# Remodelling a nanobody on the DRBM domain of a mushroom protein

## The starting design and its footprint

The target was a DRBM domain-containing protein from Agaricineae; domains of this family typically bind double-stranded RNA. The binder was a nanobody, a single antibody domain that meets its target through three loops (CDR1 to CDR3) and parts of its framework. Both chains are numbered sequentially from their first residue, so the binder's numbers follow no antibody scheme.

Target sequence: MSALTGTNRLNSYLQERGRMSSLSWVESWAGPPHAKTFTCICKIDGKAFGEGQGPKKHIAKDLAADAAWAVLIAAAGGGSS

Starting design: EVQLVESGGGLVQAGGFLRLSCELRGSISLFSVDAWFRQAPGKEREFVAGMNSTPWAPEFVKGRFTISRDNAKSTVYLQMSSLKPEDTAIYFCARIVRFLPAPFGRGDAYWGRGTQVTVSS

The predicted pose of the binder on its target:
Amino acid sequence: MSALTGTNRLNSYLQERGRMSSLSWVESWAGPPHAKTFTCICKIDGKAFGEGQGPKKHIAKDLAADAAWAVLIAAAGGGSS
Amino acid sequence: EVQLVESGGGLVQAGGFLRLSCELRGSISLFSVDAWFRQAPGKEREFVAGMNSTPWAPEFVKGRFTISRDNAKSTVYLQMSSLKPEDTAIYFCARIVRFLPAPFGRGDAYWGRGTQVTVSS
């Protein structure tokens, strides 16, 4: 059962293909303590496939996951288009 | 109808610079990811840079390739520096739409025809 977050959708995509081990994250933040901007990078096989930013870590992570998912779908479909 | 047209490819020496352009002709107003892929002879198409509101790139091109967008010109760029012979490939731009969560449909991508980049040693 997958929630509708970008992170859950990406996880489902990778699980279906046996590729969960390919997934890793780089997280960082900047700004004053009360107004941090989080940046998350979603890596597939050690390559940055997506990035997101937001005021909370989970927002940045979901955006990065959505971006990585889009790249993965395009890469898979590009050979058949 | 939507077209993506790449330009700016060519022959360049190792260590050199090149800027690829991808002009969007037509109209896409949906949430999207702009991306550059490359394909060398005998290899599969490989992701090299992407952008929504912020740019990102895989480690093998990190610091050497920068994607950017000029919405006023409907153009996406790939600035390439410190070029290596292994960067030789056809470079394709793509715009990926329907970035929305599943199951609303599969994401669609529009592709350009590609521009050749050849890096000599």
């Amino acid at each position: 059962m997958s929630a509708l977050t970008g992170t859950n959708r990406l996880n489902s995509y990778l699980q279906e293909r046996g590729r969960m081990s390919s997934l890793s994250w780089v997280e960082s933040w900047a700004g004053p303590p009360h107004a941090k901007t989080f940046t998350c990078i979603c890596k597939i096989d050690g390559k940055a496939f997506g990035e997101g930013q937001g005021p909370k870590k989970h927002i940045a992570k979901d955006l990065a996951a959505d971006a990585a998912w889009a790249v993965l779908i395009a890469a898979a479909g590009g050979g058949s288009s | 109808e939507v077209q993506l047209v790449e330009s700016g490819g060519g022959l360049v020496q190792a260590g050199g610079f090149l800027r690829l352009s991808c002009e969007l002709r037509g109209s896409i107003s949906l949430f999207s990811v702009d991306a550059w892929f490359r394909q060398a002879p005998g290899k599969e198409r490989e992701f090299v840079a992407g952008m929504n509101s912020t740019p990102w790139a895989p480690e093998f091109v990190k610091g050497r390739f920068t994607i950017s967008r000029d919405n006023a010109k409907s153009t996406v760029y790939l600035q390439m520096s410190s070029l290596k012979p292994e960067d030789t490939a056809i470079y394709f731009c793509a715009r990926i739409v329907r970035f929305l969560p599943a199951p609303f449909g599969r994401g669609d991508a529009y592709w350009g025809r590609g521009t050749q980049v050849t890096v000599s040693s």

The starting design sat across two surfaces of the target. CDR3 lay along a helical face, where binder I96 rested against target A70 and A74, F99 against D66 and A70, and A109 against A74. L100 used its own backbone to hydrogen-bond with target R9. CDR2 covered the strands: W56 lay over F49, G50, E51 and A67 and hydrogen-bonded to the backbone of F49, P58 covered K47, and E59 formed a salt bridge with K43. From the framework, F37 reached A75, F47 met F49 and V71, W111 met A74 and G78, and E46 paired with K47.

All structures and outcomes below were computed, not measured: each candidate was judged on its modelled complex with the target. Whether any of these designs binds in reality is unknown.

## CDR3 along the helical face

The first candidate carried the single change I96L, in CDR3, and was classed by prediction as affinity-neutral. Binder I96 had rested against target A70 and A74, and L96 met the same two alanines, although the pose moved somewhat. The likely reason is that leucine and isoleucine are equally nonpolar and nearly equal in size. The starting design remained the reference.

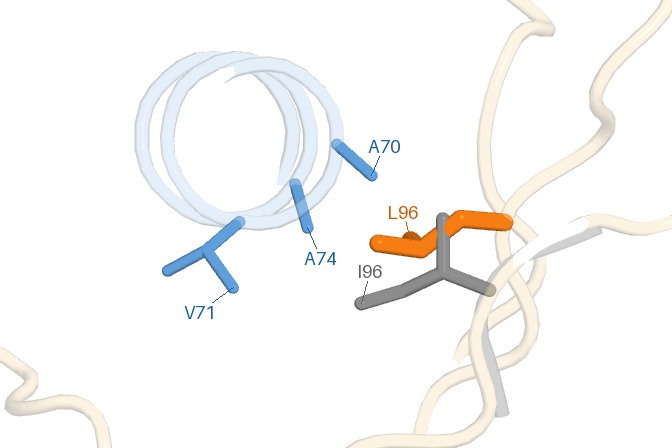
Close-up of I96L, with the old side chain in gray, the new one in orange and target residues A70, V71 and A74 in blue. Here and below, any dashes link polar atoms that lie close in one sampled model; a bond that most other predictions lack is treated as absent in the text.

Consider next N52G/R98K, in CDR2 and CDR3, which was expected to leave binding alone. Neither N52 nor its glycine replacement had a lasting contact. R98 had only grazed target W69, whereas K98 formed a salt bridge with D66 but also came near R9, which carries the same charge. The attraction and the repulsion may roughly have cancelled. Neither change was kept.

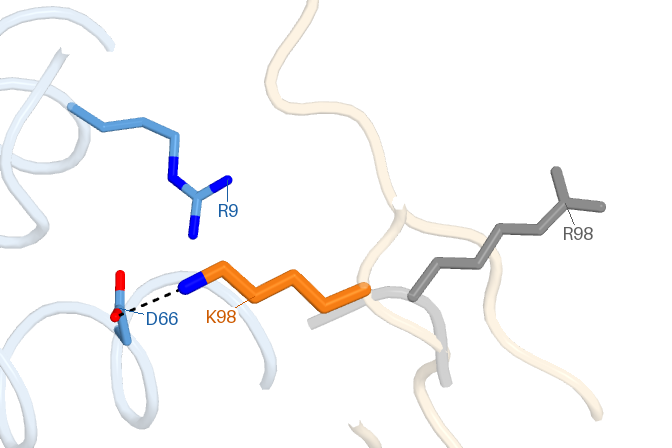
Close-up of R98K, with target residues R9 and D66 drawn.

The short version for F99V/G107V, both in CDR3, was likely better binding. V99 gave up the contacts F99 had made with target D66 and A70. V107, in place of a glycine that had only brushed the helix, settled against W69, A70 and I73. The pose shifted, and the unchanged R98 now formed a salt bridge with D66. A plausible reason is the added nonpolar surface at 107, but the two changes were not separated. Both were carried forward, making this the best design so far.

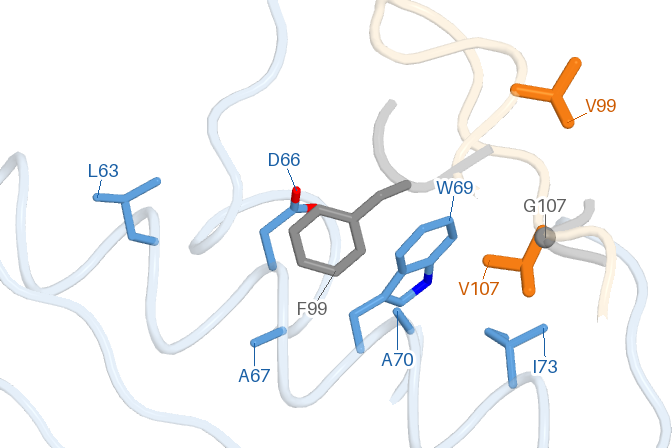
Close-up of G107V and F99V, with target residues L63, D66, A67, W69, A70 and I73 drawn.

## CDR2 over the strands, and the ends of CDR3

Following P55S/P103G, in CDR2 and CDR3, the target was predicted to be bound far better than by the best design so far. The contacts explain little of this. S55 touched target E51 as lightly as P55 had, and G103 lost only a glancing contact with L4. Next door, binder T54 gained a contact with Q53. Replacing two prolines may have eased the loops' backbones, but that is an inference, and the credit cannot be divided. Both changes were carried forward.

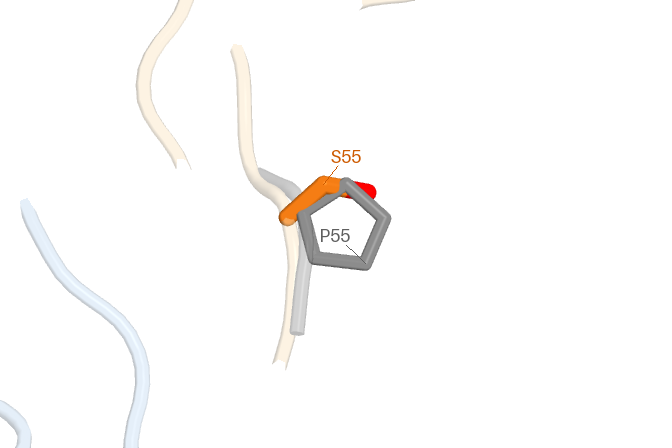
Close-up of P55S, with no target residue close enough to be drawn.

For S55T/P58G, both in CDR2, the predicted change in binding was a large decrease. T55 made only a slight contact, now with target Q53 instead of E51. P58 had covered K47, and G58 touched nothing. The pose shifted, and W56 lost both its hydrogen bond to the backbone of F49 and its packing there, while T54 lost Q53. Glycine has no side chain with which to cover K47, which probably contributed. The best design so far was unchanged.

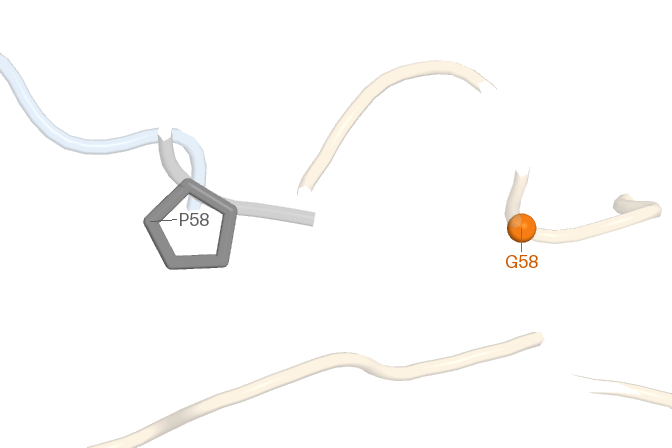
Close-up of P58G, with the old binder laid onto the new pose and no target residue close enough to be drawn.

The next variant assessed for binding to the target was N52V/A109L, in CDR2 and CDR3; it was predicted to bind far less strongly than the best design so far. V52 lost the faint contact N52 had made with target A67. A109 had lightly touched A74 and the G78–S80 stretch, while L109 pressed against A74 alone. Binder F37 gained A74, but V107 lost A70. The larger side chain at 109 may have disturbed a close fit, although the pair leaves this open. Neither change was kept.

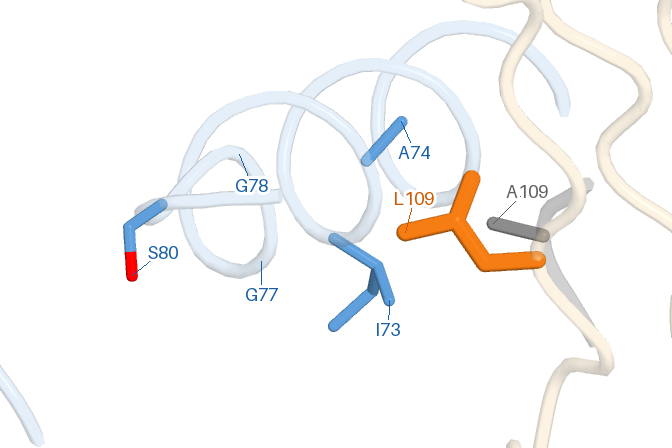
Close-up of A109L, with target residues I73, A74, G77, G78 and S80 drawn.

## CDR3 between D66 and L4

R98L/G105D, both in CDR3, was classed by prediction as affinity-reducing. R98 had bridged to target D66 and lain against W69. L98 lost the bridge but kept contact with both residues and added A70. D105 touched R9 and W69 as faintly as G105 had. The contacts do not show which change did the harm, and an acid near R9 would not ordinarily be expected to hurt. Neither was carried forward.

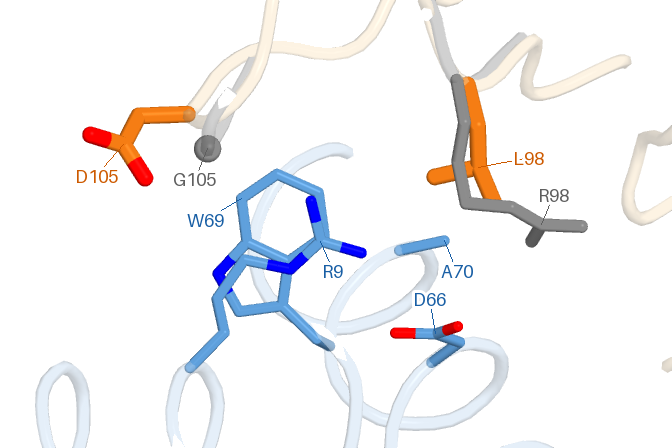
Close-up of R98L and G105D, with target residues R9, D66, W69 and A70 drawn.

Consider E59K/F104H, in CDR2 and CDR3, which was predicted to worsen binding greatly. E59 had formed a salt bridge with target K43, which K59, carrying the same charge as K43, could not. F104 had rested on L4, and H104 lost that contact, plausibly because histidine is the more polar side chain. The pose shifted as well: W56 left F49 for G54 and L63, T54 lost Q53, and P58 moved onto E51. The best design so far stood.

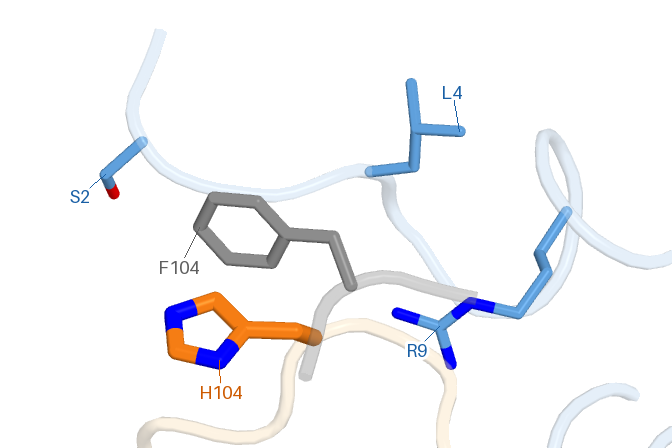
Close-up of F104H, with target residues S2, L4 and R9 drawn.

The short version for P58A/I96V, in CDR2 and CDR3, was likely much worse binding. P58 had covered target K47, while A58 only skimmed A48. I96 had touched A70, V71 and A74, and V96 kept only A70. Binder V107 lost A70 too. Both replacements are smaller than the originals, so lost nonpolar coverage is a reasonable inference, shared between two positions. Both were dropped.

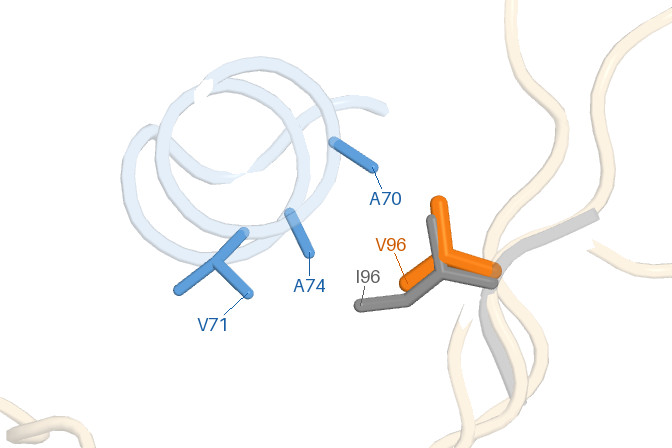
Close-up of I96V, with target residues A70, V71 and A74 drawn.

Following F104L/Y110F, both in CDR3, the target was expected to be bound about as well as by the best design so far. L104 kept only a light touch on target L4, where F104 had packed firmly, and F110 lost the faint contact Y110 had made with S80. Leucine is still nonpolar, which may be enough beside L4. The reference design did not change.

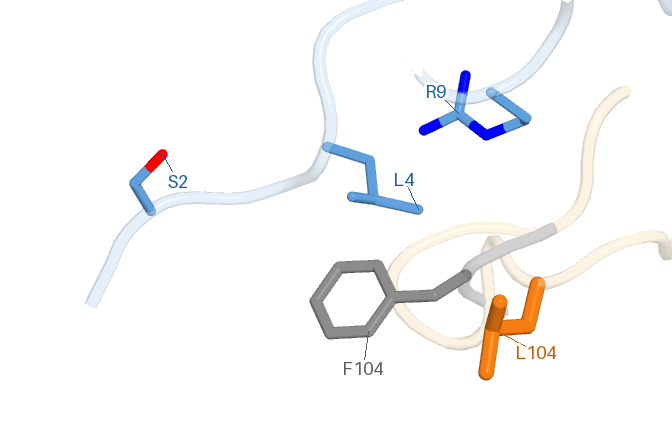
Close-up of F104L, with target residues S2, L4 and R9 drawn.

For R98L alone, in CDR3, the predicted change in binding was an increase. R98 had held target D66 by a salt bridge and touched W69; L98 gave up both interactions but still lay against D66 and gained A70. A nonpolar side chain probably suits the alanine on this helix better than a charged one. This result also isolates the earlier pair: with R98L favorable by itself, the predicted loss there came with G105D. R98L was carried forward.

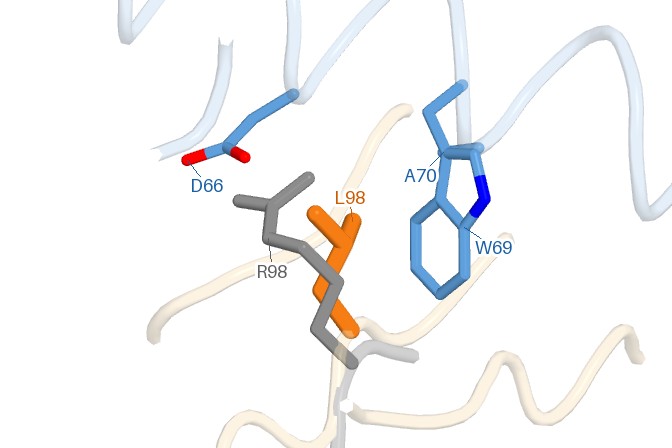
Close-up of R98L, with target residues D66, W69 and A70 drawn.

The L98H/V107K variant, with both changes in CDR3, was next assessed for binding to the target and predicted to bind less strongly than the best design so far. H98 lost target D66 and A70. K107 gained a salt bridge with D66 and kept W69 and A70, but it lost I73, and binder I96 lost V71. The new charge pair apparently did not repay the lost nonpolar contact. Neither change was kept.

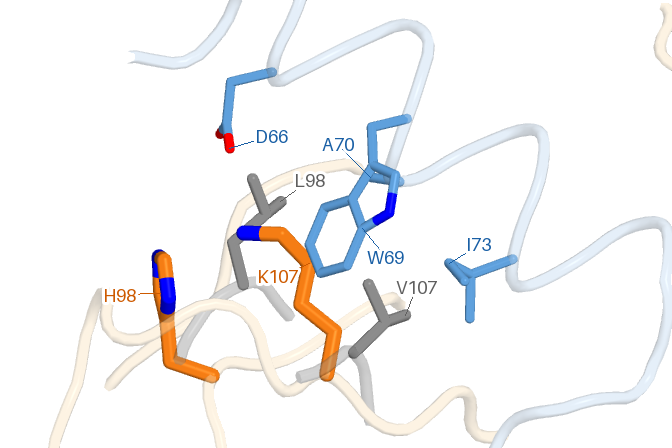
Close-up of V107K and L98H, with target residues D66, W69, A70 and I73 drawn.

## The centre of the interface: CDR1, CDR2 and CDR3

S55Y/V107W, in CDR2 and CDR3, was classed by prediction as strongly affinity-reducing. S55 had lightly touched target E51, and V107 had lain against W69, A70 and I73. The modelled complex was too uncertain for any new contacts to be read. Both changes bring in a large aromatic ring, perhaps more bulk than these sites can take. The best design so far stayed in place.

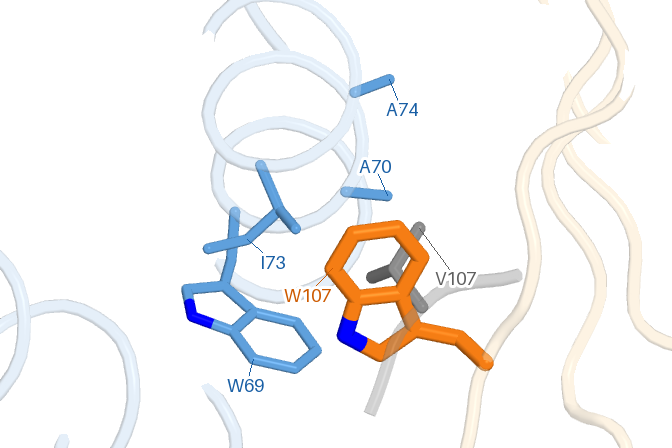
Close-up of V107W, laid onto the earlier design's pose, with target residues W69, A70, I73 and A74 drawn.

Consider V33S, a single change in CDR1, which was predicted to worsen binding greatly. V33 had rested on target A67. With serine there, the model no longer placed the binder reliably, so its contacts cannot be compared. Serine is smaller and more polar than valine, a poor exchange against an alanine. V33 was retained.

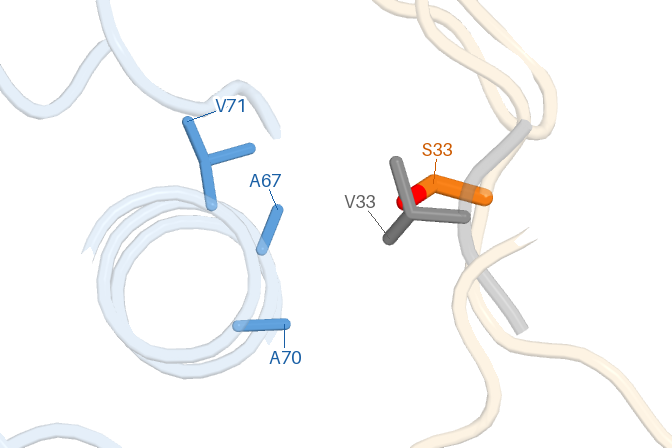
Close-up of V33S, with target residues A67, A70 and V71 drawn.

## CDR3 and its neighbours

The short version for G105L/V107I, both in CDR3, was likely worse binding. Yet the contacts looked fuller: L105 lay against target R9 and W69, which G105 had only grazed, I107 kept W69, A70 and I73, and binder F60 gained K47. The contacts therefore do not explain the loss. Neither change was adopted.

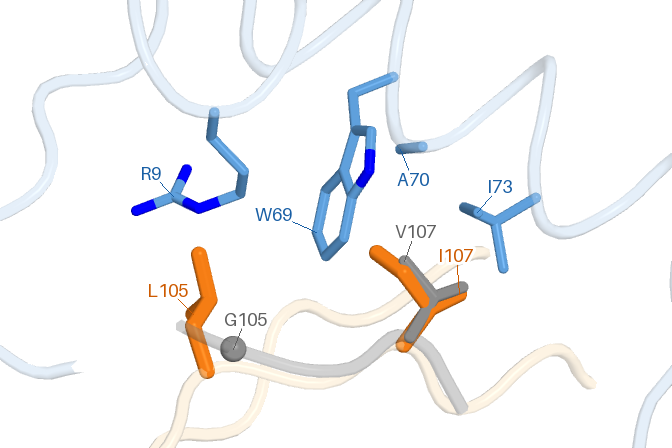
Close-up of V107I and G105L, with target residues R9, W69, A70 and I73 drawn.

Following A102P, in CDR3, the target was predicted to be bound about as well as by the best design so far. Neither alanine nor proline made a lasting contact at 102, which fits the absence of an effect. The reference kept A102.

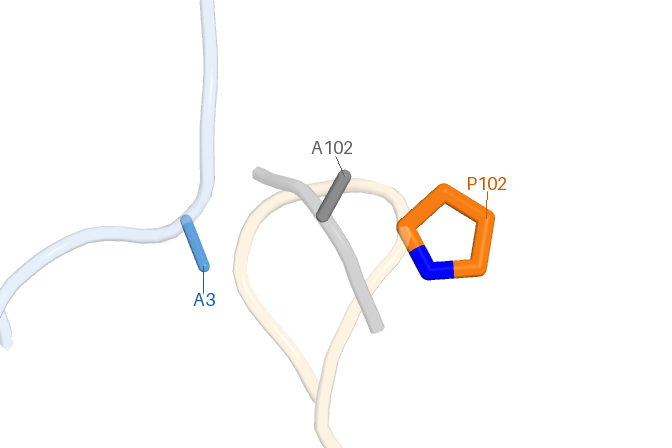
Close-up of A102P, with target residue A3 drawn.

For N52F/L100H, in CDR2 and CDR3, the predicted change in binding was essentially none. F52 packed against target L63 and A67, where N52 had only grazed E51 and A67. H100 lost the slight contacts of L100 with R9, D66 and W69. The pose shifted: V33 exchanged A67 for A70, F37 gained A74 and T54 hydrogen-bonded to E51, while I96 lost V71 and V107 lost W69. Gains and losses may have balanced. Neither change was kept.

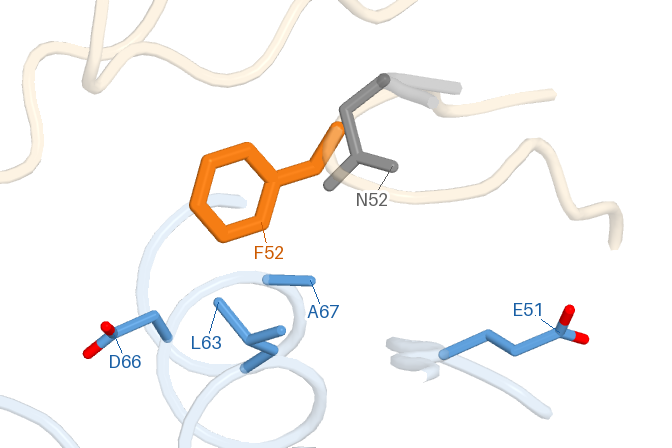
Close-up of N52F, with target residues E51, L63, D66 and A67 drawn.

The I96W/A109L variant, with both changes in CDR3, was also assessed for binding to the target and predicted to bind far less strongly than the best design so far. I96 had met target A70, V71 and A74, and A109 had lightly touched A74. No dependable placement emerged, so the new contacts are unknown. Both side chains grew, and overcrowding is a fair inference. Both changes were rejected.

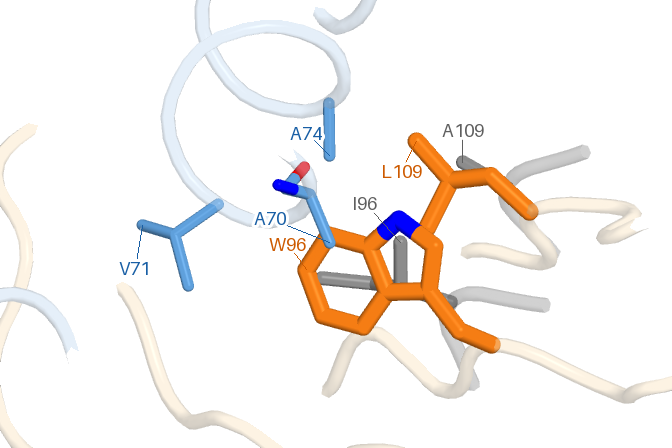
Close-up of I96W and A109L, laid onto the earlier design's pose, with target residues A70, V71 and A74 drawn.

## The complex as a whole

The overall best was therefore the design carrying P55S, R98L, F99V, P103G and G107V, predicted to bind far better than the starting design.

Final design: EVQLVESGGGLVQAGGFLRLSCELRGSISLFSVDAWFRQAPGKEREFVAGMNSTSWAPEFVKGRFTISRDNAKSTVYLQMSSLKPEDTAIYFCARIVLVLPAGFGRVDAYWGRGTQVTVSS

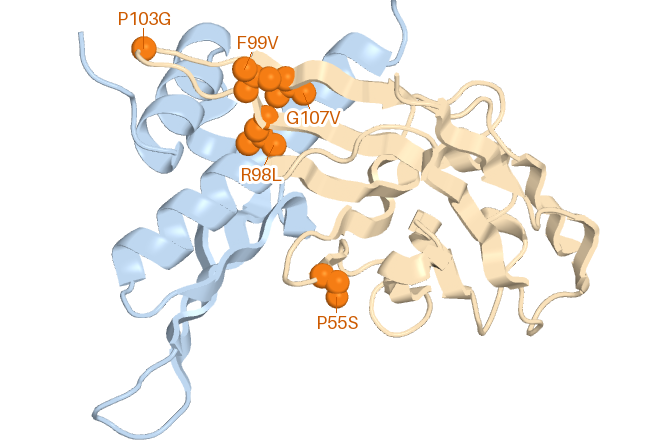
The whole final complex, with the target in pale blue, the binder in pale orange and the side chains that differ from the start as orange spheres.

## What this target wants from a binder

The predictions favor a nonpolar CDR3 against the target's helix. Position 96 suits isoleucine, with leucine an apparent equal in the starting design; valine and tryptophan accompanied large losses, each beside a second change. Leucine at 98 is the best supported choice, having been favored alone over arginine. Valine at 107 meets W69, A70 and I73, and lysine, tryptophan and isoleucine there all came with losses, though always in pairs. At 104, phenylalanine or leucine appears to serve beside L4, while histidine is doubtful.

CDR1 should keep V33 against A67, since serine alone was heavily disfavored. In CDR2, W56 anchors the strands through F49, and proline at 58 covers K47; glycine and alanine there both accompanied large losses. Serine at 55 arrived with a large gain, but never separately from P103G.

The predictions also advise against filling every gap. Glycine at 105 is best left alone: aspartate was disfavored, and leucine came with a loss despite added contacts. Alanine at 109 is safer than leucine, which was twice part of a large loss. Positions 52 and 102 look more permissive, though valine at 52 appeared in a poor pair. Overall, the predictions favor medium-sized nonpolar side chains on the helix and firm cover over F49 and K47, and they disfavor extra bulk or new charge in CDR3.